# Designing a minibinder against CTLA-4

The binder covers a surface with two parts: a largely hydrophobic patch of strands and loops, and a helical stretch near the end of the target sequence. The target is cytotoxic T-lymphocyte protein 4 (CTLA-4) from manakins (Pipridae), and the binder is a helical protein of 87 residues.

Target sequence: MLSILVTMGFLCTATASAEVMEVTQPAMVLANRQGVASLVCTYKHIGNAKEIRVTLLKQTGDGFTEICAATYTSELKTFRVEAVMQCHISPGRNNVTLTLAGLQASDTGLYVCKMERMYPPPYFTNMGNGTHLYVIDKEKTMSYYWSLCENAF

Starting binder: DDDEDEEMIRLYAILLIKFIEKYGKNPKKVAQALEEFIEFLEEVAPDSPRVQKAIKVVKKLIKAVKKGKFSKKSIIKALKKILKAFQ

The predicted pose of the binder on its target:
């Protein structure tokens, strides 16, 4: 009883400093006048991954909807591409750029980047903290500003 | 186009104020959003004296947020002053 716990605890402590995959994304992105926005997802500590899957999720109600996804290789070739809207996925070294087009005001919301190490083992995954994507509705935004100005003065 | 740049700066500032109203109690999110605003300003109109003044103000806000010496209202007040400079 005693020997099992001590041995396992020792080995776990000695190897416990391995770093966890980290995914970073911007806090805010503003779509341009042409309804185009680019979101860069950056990751660290993915090791010798040869296949990586990126998935862009949009918060909808109490859950998430998949907007687009692709798997890519170390040569930056993409496959298993899925999208429910115009989405171009451009992988790079330790990042991936997702460019959304045809954006409308209703596409404003919270977008989360999910990264998965698909190959070789071990499998692991993480998510960013989310990006607030804004697609401008000029009348609604200006009305909010005028409200703030009136209250401030 | 200078008019288009000023419009985009105004719109960004308005949306940033909304973001801070919602997330103003999270100093890491506030600092990140302010840093991203500086990057946007430098990309859009780096040679504008008004933009350089705005960047200096935002850098002071970021320092205060990182030291834990900020209020949501004081940040929004500073952003409103920046917004008025571009009207």
């Amino acid at each position: 009883m005693l020997s099992i716990l001590v041995t396992m605890g020792f080995l776990c402590t000695a190897t416990a400093s391995a770093e966890v995959m980290e995914v970073t994304q911007p806090a805010m992105v503003l779509a341009n006048r042409q309804g185009v926005a680019s979101l860069v997802c950056t990751y660290k500590h993915i090791g010798n991954a040869k296949e990586i899957r990126v998935t862009l999720l949009k918060q909808t109600g109490d859950g998430f909807t998949e907007i687009c996804a692709a798997t890519y290789t170390s040569e930056l070739k993409t496959f298993r591409v899925e999208a429910v809207m115009q989405c171009h996925i451009s992988p790079g070294r330790n990042n991936v750029t997702l460019t959304l087009a045809g954006l409308q005001a209703s596409d404003t919301g919270l977008y989360v980047c999910k990264m998965e190490r698909m190959y070789p083992p071990p499998y692991f995954t993480n998510m960013g903290n989310g990006t607030h994507l804004y697609v401008i509705d000029k009348e609604k935004t200006m009305s909010y500003y005028w409200s703030l100005c009136e209250n401030a003065f | 186009d200078d008019d288009e740049d000023e419009e985009m700066i105004r719109l960004y500032a308005i949306l940033l104020i909304k973001f801070i109203e919602k997330y103003g109690k999270n100093p890491k999110k506030v600092a990140q959003a302010l840093e991203e605003f500086i990057e946007f300003l430098e990309e859009v109109a780096p040679d504008s004296p008004r933009v350089q003044k705005a960047i200096k103000v935002v850098k002071k806000l970021i320092k205060a947020v990182k030291k834990g010496k900020f209020s949501k209202k004081s940040i929004i007040k500073a952003l409103k002053k920046i917004l008025k400079a571009f009207q």

All structures here are computer models, and every binding effect is predicted from them, not measured. Each trial makes one substitution in the reference, the best binder so far.

## Helices 1 and 2 against the strands and loops

Problem: Characterise the effect of lysine in place of Leu11 on binding.

Solution: Predicted binding suffers greatly. Leu11, on helix 1, rests against target Ile136 and Thr141, whereas the lysine variant has no reliable placement. A charge probably fits poorly in this greasy spot.

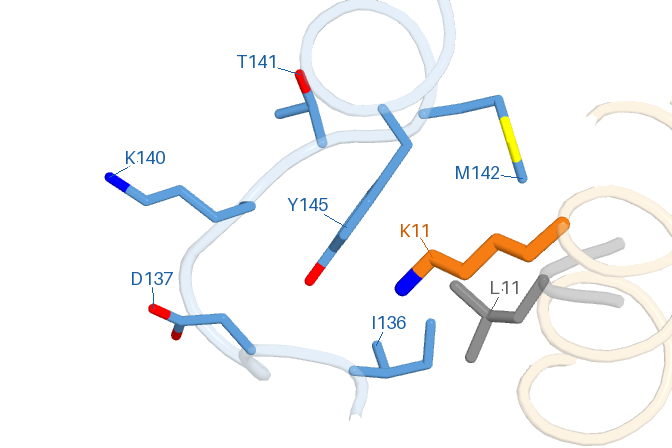
Lysine (orange) in place of Leu11 (gray), with target residues including Ile136 and Thr141 in blue. Here and below, any dashes link polar atoms that lie close in one sampled model; only those that persist from model to model count as bonds in the text.

Problem: Where does aspartate in place of Leu15 land relative to the reference?

Solution: Far below it in predicted binding. Leu15, a turn further along, touches target Tyr134 and Thr141. With aspartate the model cannot settle on a pose, plausibly because burying a carboxylate is costly.

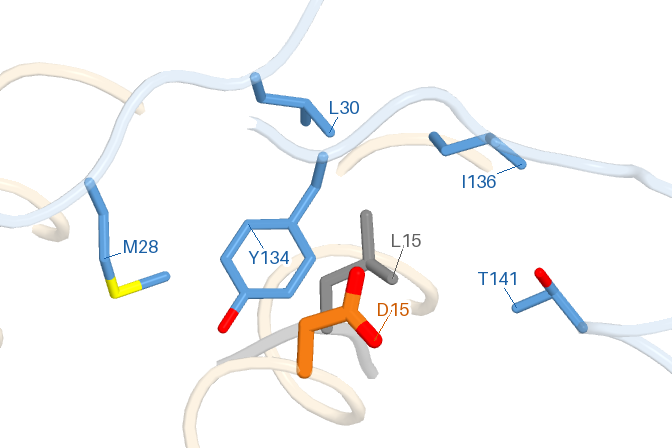
Aspartate in place of Leu15, near target Leu30, Tyr134 and Thr141.

Problem: Could you tell me whether leucine in place of Glu36 improves binding?

Solution: No, predicted binding declines sharply. Glu36, on helix 2, lies against target Pro26 and Ala27 and hydrogen-bonds to the backbone of Ala27 and Met28. Leucine's side chain cannot form such bonds, which may explain why no convincing complex emerges.

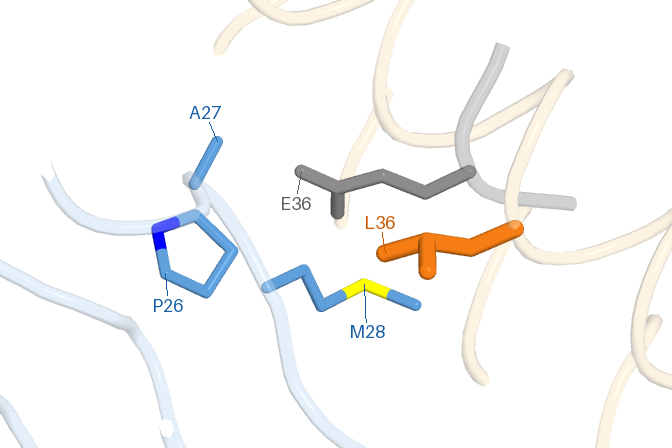
Leucine in place of Glu36, near target Pro26, Ala27 and Met28.

Problem: Does leucine in place of Tyr12 reduce affinity?

Solution: Yes, computed affinity falls steeply. Tyr12, on helix 1, covers target Met28 and Leu30, and with leucine the docking becomes uncertain. Hydrophobicity alone seems insufficient here.

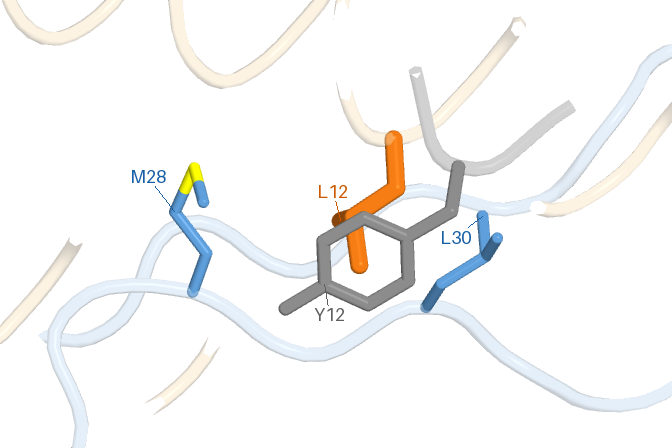
Leucine in place of Tyr12, near target Met28 and Leu30.

Problem: How does arginine in place of Gln32 affect recognition of the target?

Solution: Modelled recognition suffers badly. Like glutamine, arginine at this helix 2 position hydrogen-bonds to the backbone of target Gln25 and touches Ala27. Binder Tyr12 loses target Leu30, but the contacts hardly explain so large a drop.

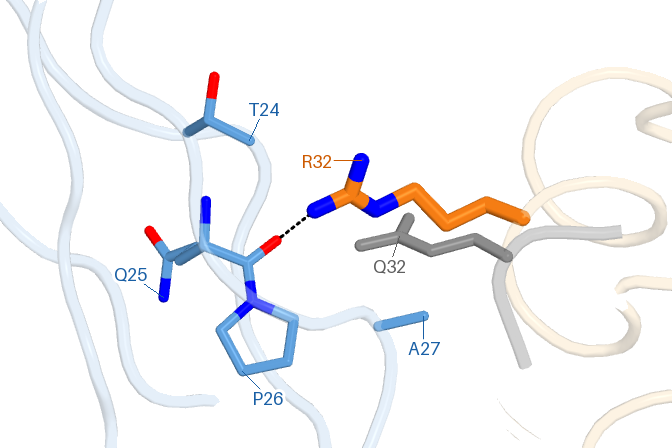
Arginine in place of Gln32, near target Gln25 and Ala27.

Problem: True or false: arginine in place of Leu16 would outperform the reference.

Solution: False, it is predicted to underperform by a wide margin. Leu16, on helix 1, meets target Met28, while the arginine variant finds no dependable pose. A long, charged side chain is probably hard to accommodate beside methionine.

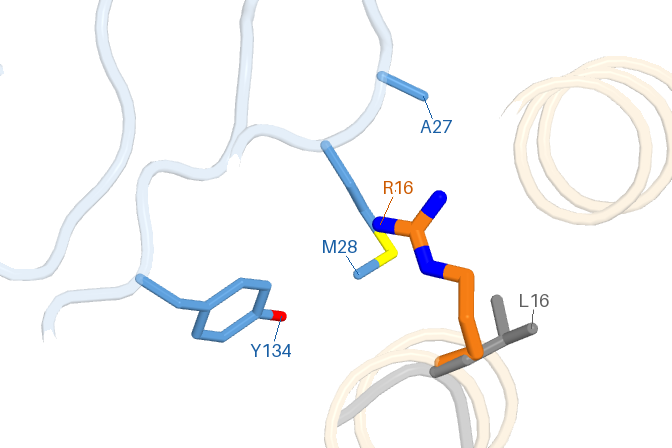
Arginine in place of Leu16, overlaid on the earlier design's pose, near target Ala27, Met28 and Tyr134.

## Helix 4, away from the target

Problem: Characterise the effect of leucine in place of Lys72.

Solution: Predicted binding improves, and this variant becomes the reference. Neither side chain touches the target consistently. Elsewhere, binder Phe19 gains target Tyr134, Lys22 reaches target His132, and Lys29 hydrogen-bonds to the backbone of target Asn129. The benefit is presumably indirect, perhaps through how the binder's helices settle together.

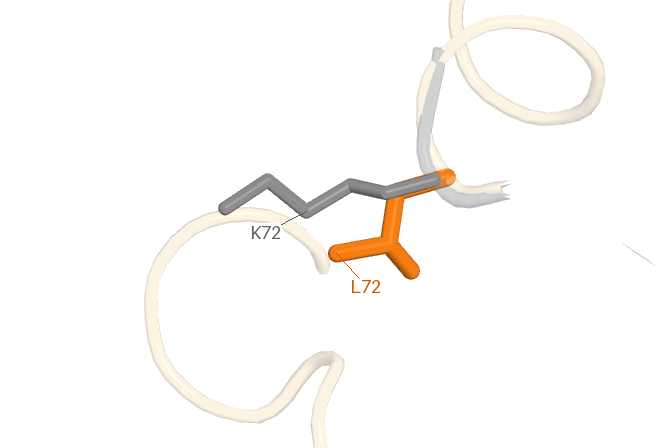
Leucine in place of Lys72, with no target residue close enough to draw.

## The middle of helix 1 and its neighbour on helix 2

Problem: Where does phenylalanine in place of Leu16 land relative to the reference?

Solution: Far below it, by prediction. The ring keeps target Met28, and binder Leu15 gains target Ile136. However, binder Met8, Lys22 and Lys80 lose their links to target Leu30, His132 and the Leu148 backbone, respectively. Taken with arginine, this suggests little room for anything larger than leucine.

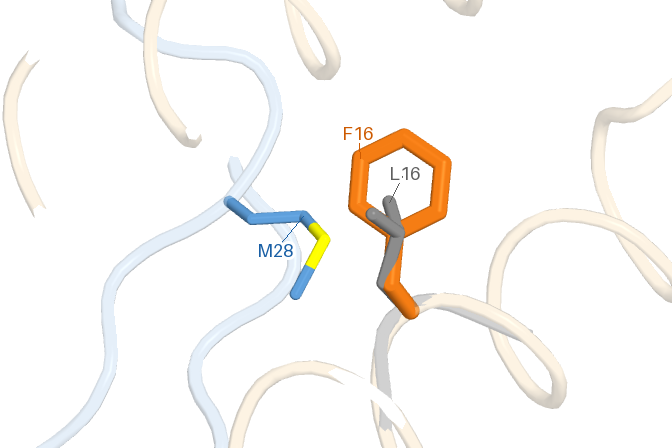
Phenylalanine in place of Leu16, near target Met28.

Problem: Could you tell me whether phenylalanine in place of Ile14 improves binding?

Solution: No, predicted binding declines. Ile14 nestles against target Thr141, Tyr144 and Tyr145, whereas phenylalanine meets Trp146 and Cys149 in a shifted pose. Binder Leu11 finds new partners, but Glu7 loses its salt bridge to target Lys138 and Ile17 leaves target Leu148. The ring may be too bulky for the original fit.

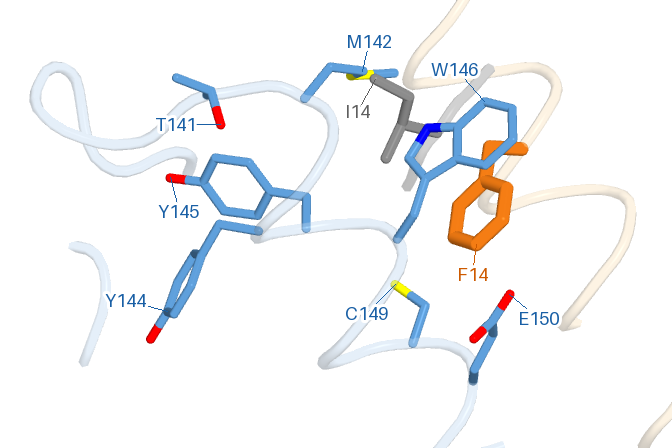
Phenylalanine in place of Ile14, near target Tyr145, Trp146 and Cys149.

Problem: Does arginine in place of Leu15 reduce affinity?

Solution: Yes, expected affinity drops heavily. In this reference Leu15 touches target Leu30 and Tyr134, and arginine keeps only Tyr134. Binder Lys22, Lys29 and Lys80 also lose contacts. Given the aspartate result, this site appears to dislike either charge.

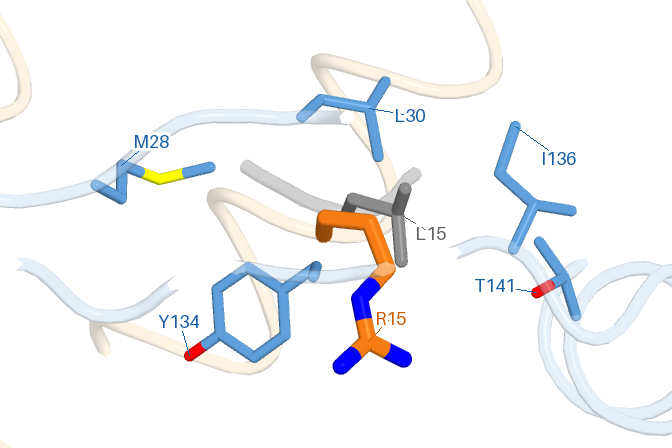
Arginine in place of Leu15, near target Leu30 and Tyr134.

Problem: How does asparagine in place of Tyr12 affect recognition?

Solution: Predicted recognition suffers severely, and the binder's position becomes unclear. A small amide probably cannot cover target Met28 and Leu30 as tyrosine's ring does.

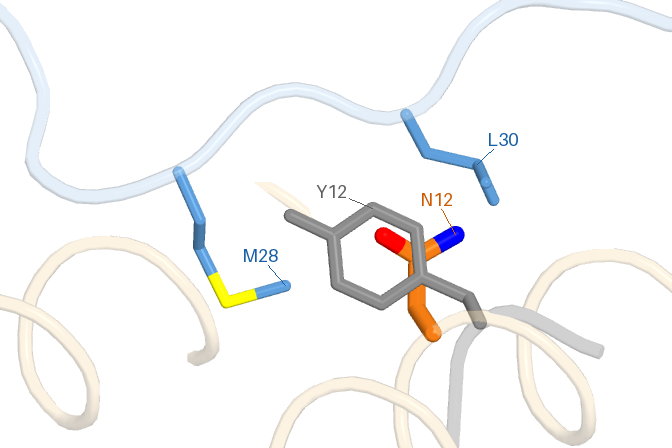
Asparagine in place of Tyr12, near target Met28 and Leu30.

Problem: True or false: tryptophan in place of Glu36 would outperform the reference.

Solution: False, it is predicted to fall far short, with no trustworthy pose. Like leucine, tryptophan lacks the carboxylate that can accept hydrogen bonds from the backbone of target Ala27 and Met28, so extra hydrophobic surface seems a poor exchange.

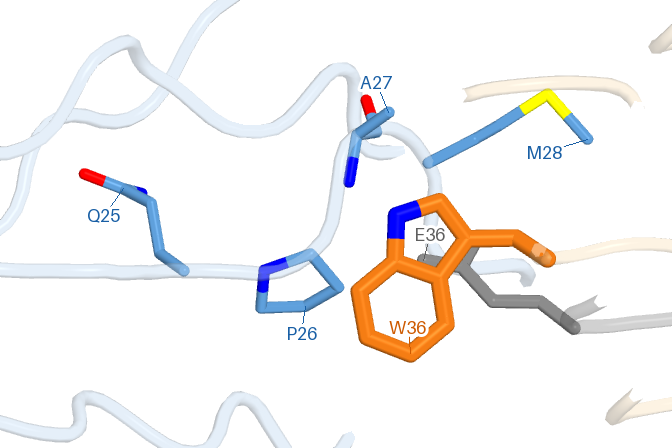
Tryptophan in place of Glu36, near target Pro26, Ala27 and Met28.

## The amino terminus and the length of helix 1

Problem: Characterise the effect of serine in place of Asp1.

Solution: Predicted binding is essentially unaltered, so the reference stays. Neither residue at this loop tip makes lasting contact with the target, so its charge probably matters little.

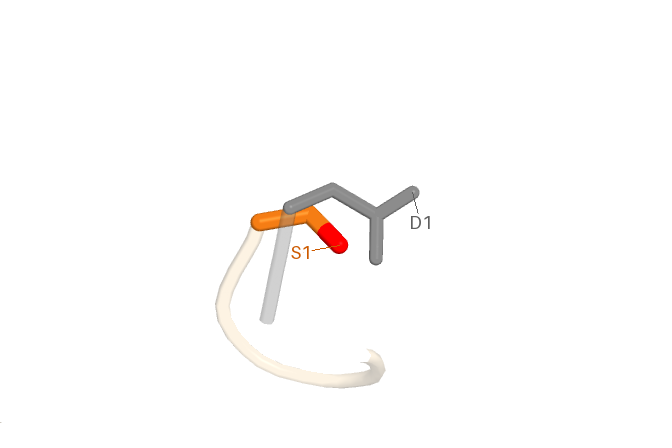
Serine in place of Asp1, with no target residue close enough to draw.

Problem: Where does leucine in place of Ile17 land relative to the reference?

Solution: Below it in predicted binding. Ile17 leans on target Leu148, while leucine meets Phe153 and the pose moves. Binder Glu7, Ile14 and Lys18 lose target Lys138, Thr141 and Tyr144, respectively. The two side chains are isomers, so shape is the likely cause.

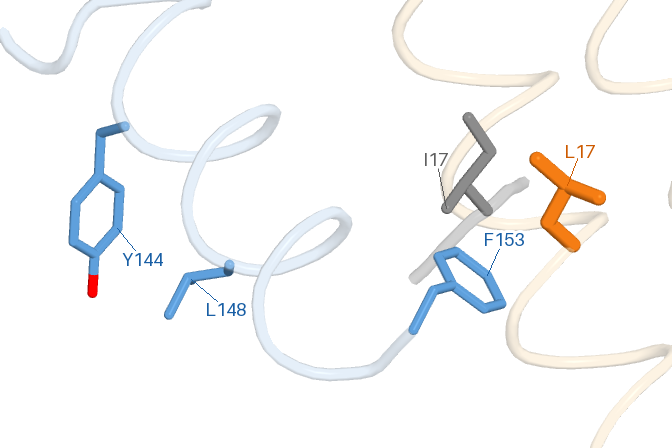
Leucine in place of Ile17, near target Leu148 and Phe153.

Problem: Could you tell me whether threonine in place of Lys22 improves binding?

Solution: No, predicted binding is on a par, and lysine stays. Threonine gives up lysine's contact with target His132. Binder Lys29 gains packing against target Asn129, while Met8, Leu11 and Lys80 lose contacts. The touch between Lys22 and the target seems dispensable.

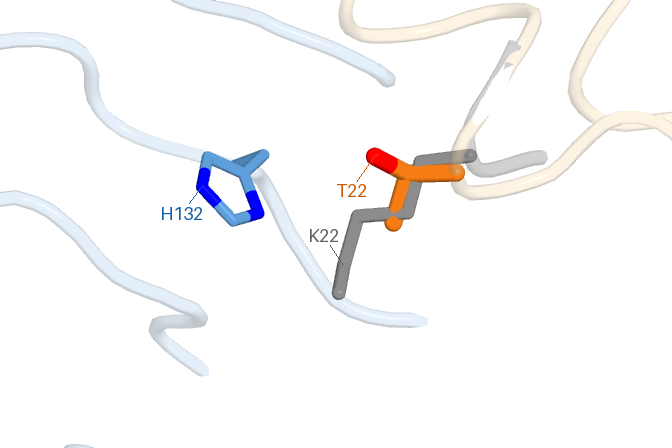
Threonine in place of Lys22, near target His132.

Problem: Does threonine in place of Ile14 reduce affinity?

Solution: Yes, computed affinity decreases. Threonine keeps target Tyr144 and Tyr145 but trades Thr141 for Leu148. Binder Arg10 and Leu83 gain contacts, yet Lys80 and Gln87 lose hydrogen bonds to the target helix. A smaller, polar side chain probably fills this spot less well.

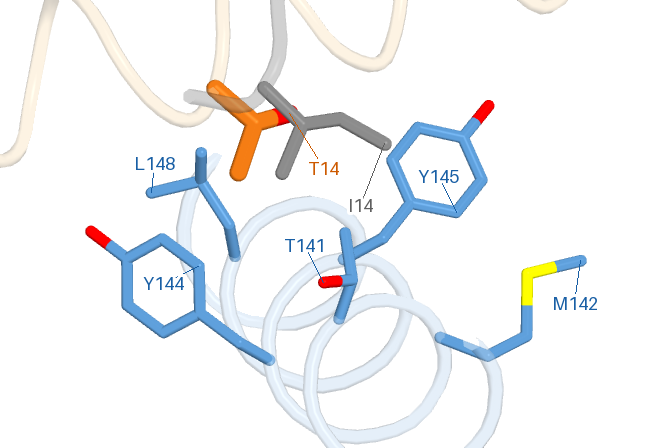
Threonine in place of Ile14, near target Tyr144, Tyr145 and Leu148.

Problem: How does glutamate in place of Tyr12 affect recognition?

Solution: Modelled recognition is far poorer, and no credible pose appears. Leucine, asparagine and glutamate all lack tyrosine's broad aromatic face, which target Met28 and Leu30 appear to favor.

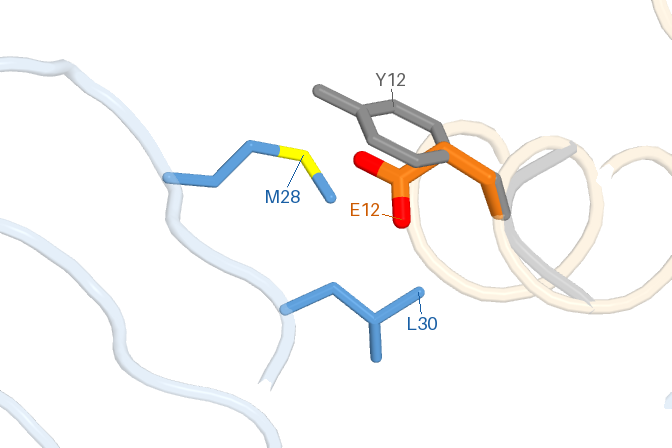
Glutamate in place of Tyr12, overlaid on the earlier design's pose, near target Met28 and Leu30.

Problem: True or false: histidine in place of Tyr23 would outperform the reference.

Solution: True, it is predicted to outperform it, and it becomes the reference. Tyr23 both touches and hydrogen-bonds to target His132, and histidine keeps only the bond. The pose shifts: binder Glu7 and Leu11 gain target Met142, and Leu11 also gains Tyr145, while contacts with target Lys138 and Thr141 are lost. The smaller ring may let the binder seat better.

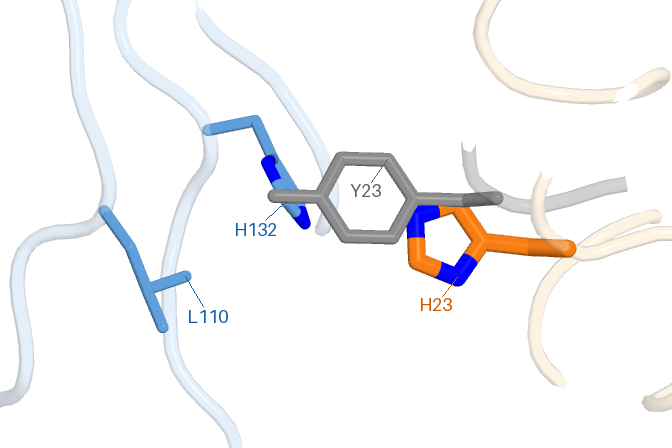
Histidine in place of Tyr23, near target Leu110 and His132.

Problem: Characterise the effect of phenylalanine in place of Ile14, now with His23 present.

Solution: Predicted binding suffers greatly. Ile14 here touches target Tyr145 and Cys149, and phenylalanine exchanges Tyr145 for Leu148. Binder Leu11 gains target Leu30, but Ile17 loses Cys149, and Lys18 loses its packing and backbone hydrogen bond with Leu148. The ring again seems too bulky, apparently displacing its neighbours.

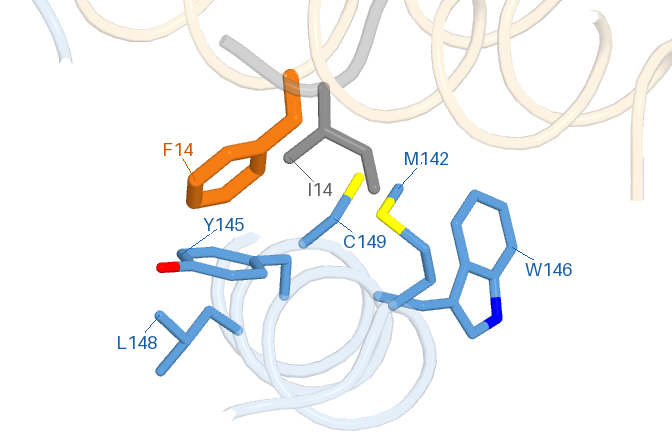
Phenylalanine in place of Ile14, near target Tyr145, Leu148 and Cys149.

## The whole interface

The best design carries leucine in place of Lys72 and histidine in place of Tyr23. Its predicted binding is far better than that of the starting binder, and its interface is modelled with confidence.

Final binder: DDDEDEEMIRLYAILLIKFIEKHGKNPKKVAQALEEFIEFLEEVAPDSPRVQKAIKVVKKLIKAVKKGKFSLKSIIKALKKILKAFQ

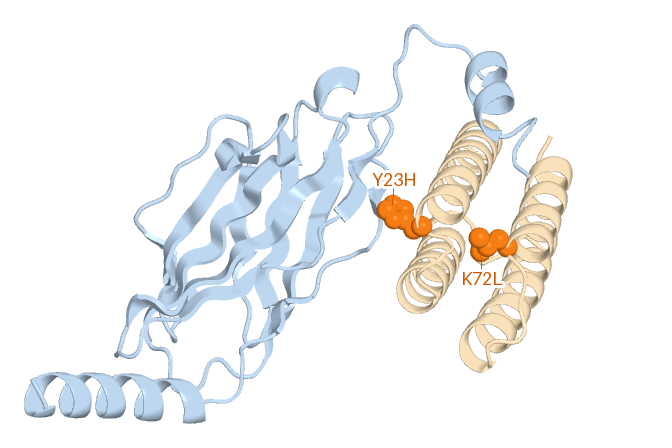
The final complex, with the target pale blue, the binder pale orange and the substituted side chains as orange spheres.

Against the target's strands and loops, the predictions favor an aromatic tyrosine at binder position 12 and leucines at 11, 15 and 16, covering target Met28, Leu30, Tyr134 and Ile136. They favor Glu36 and Gln32 for hydrogen bonds to the target backbone, and a compact histidine at 23 to pair with target His132.

Against the target's helical stretch, they favor isoleucine at binder positions 14 and 17, while leucine at 72 seems to help indirectly. Positions 1 and 22 tolerate the small polar residues tried. The predictions argue against charges at 11, 12, 15 and 16, large rings at 14 and 16, arginine at 32, and hydrophobic replacements for Glu36.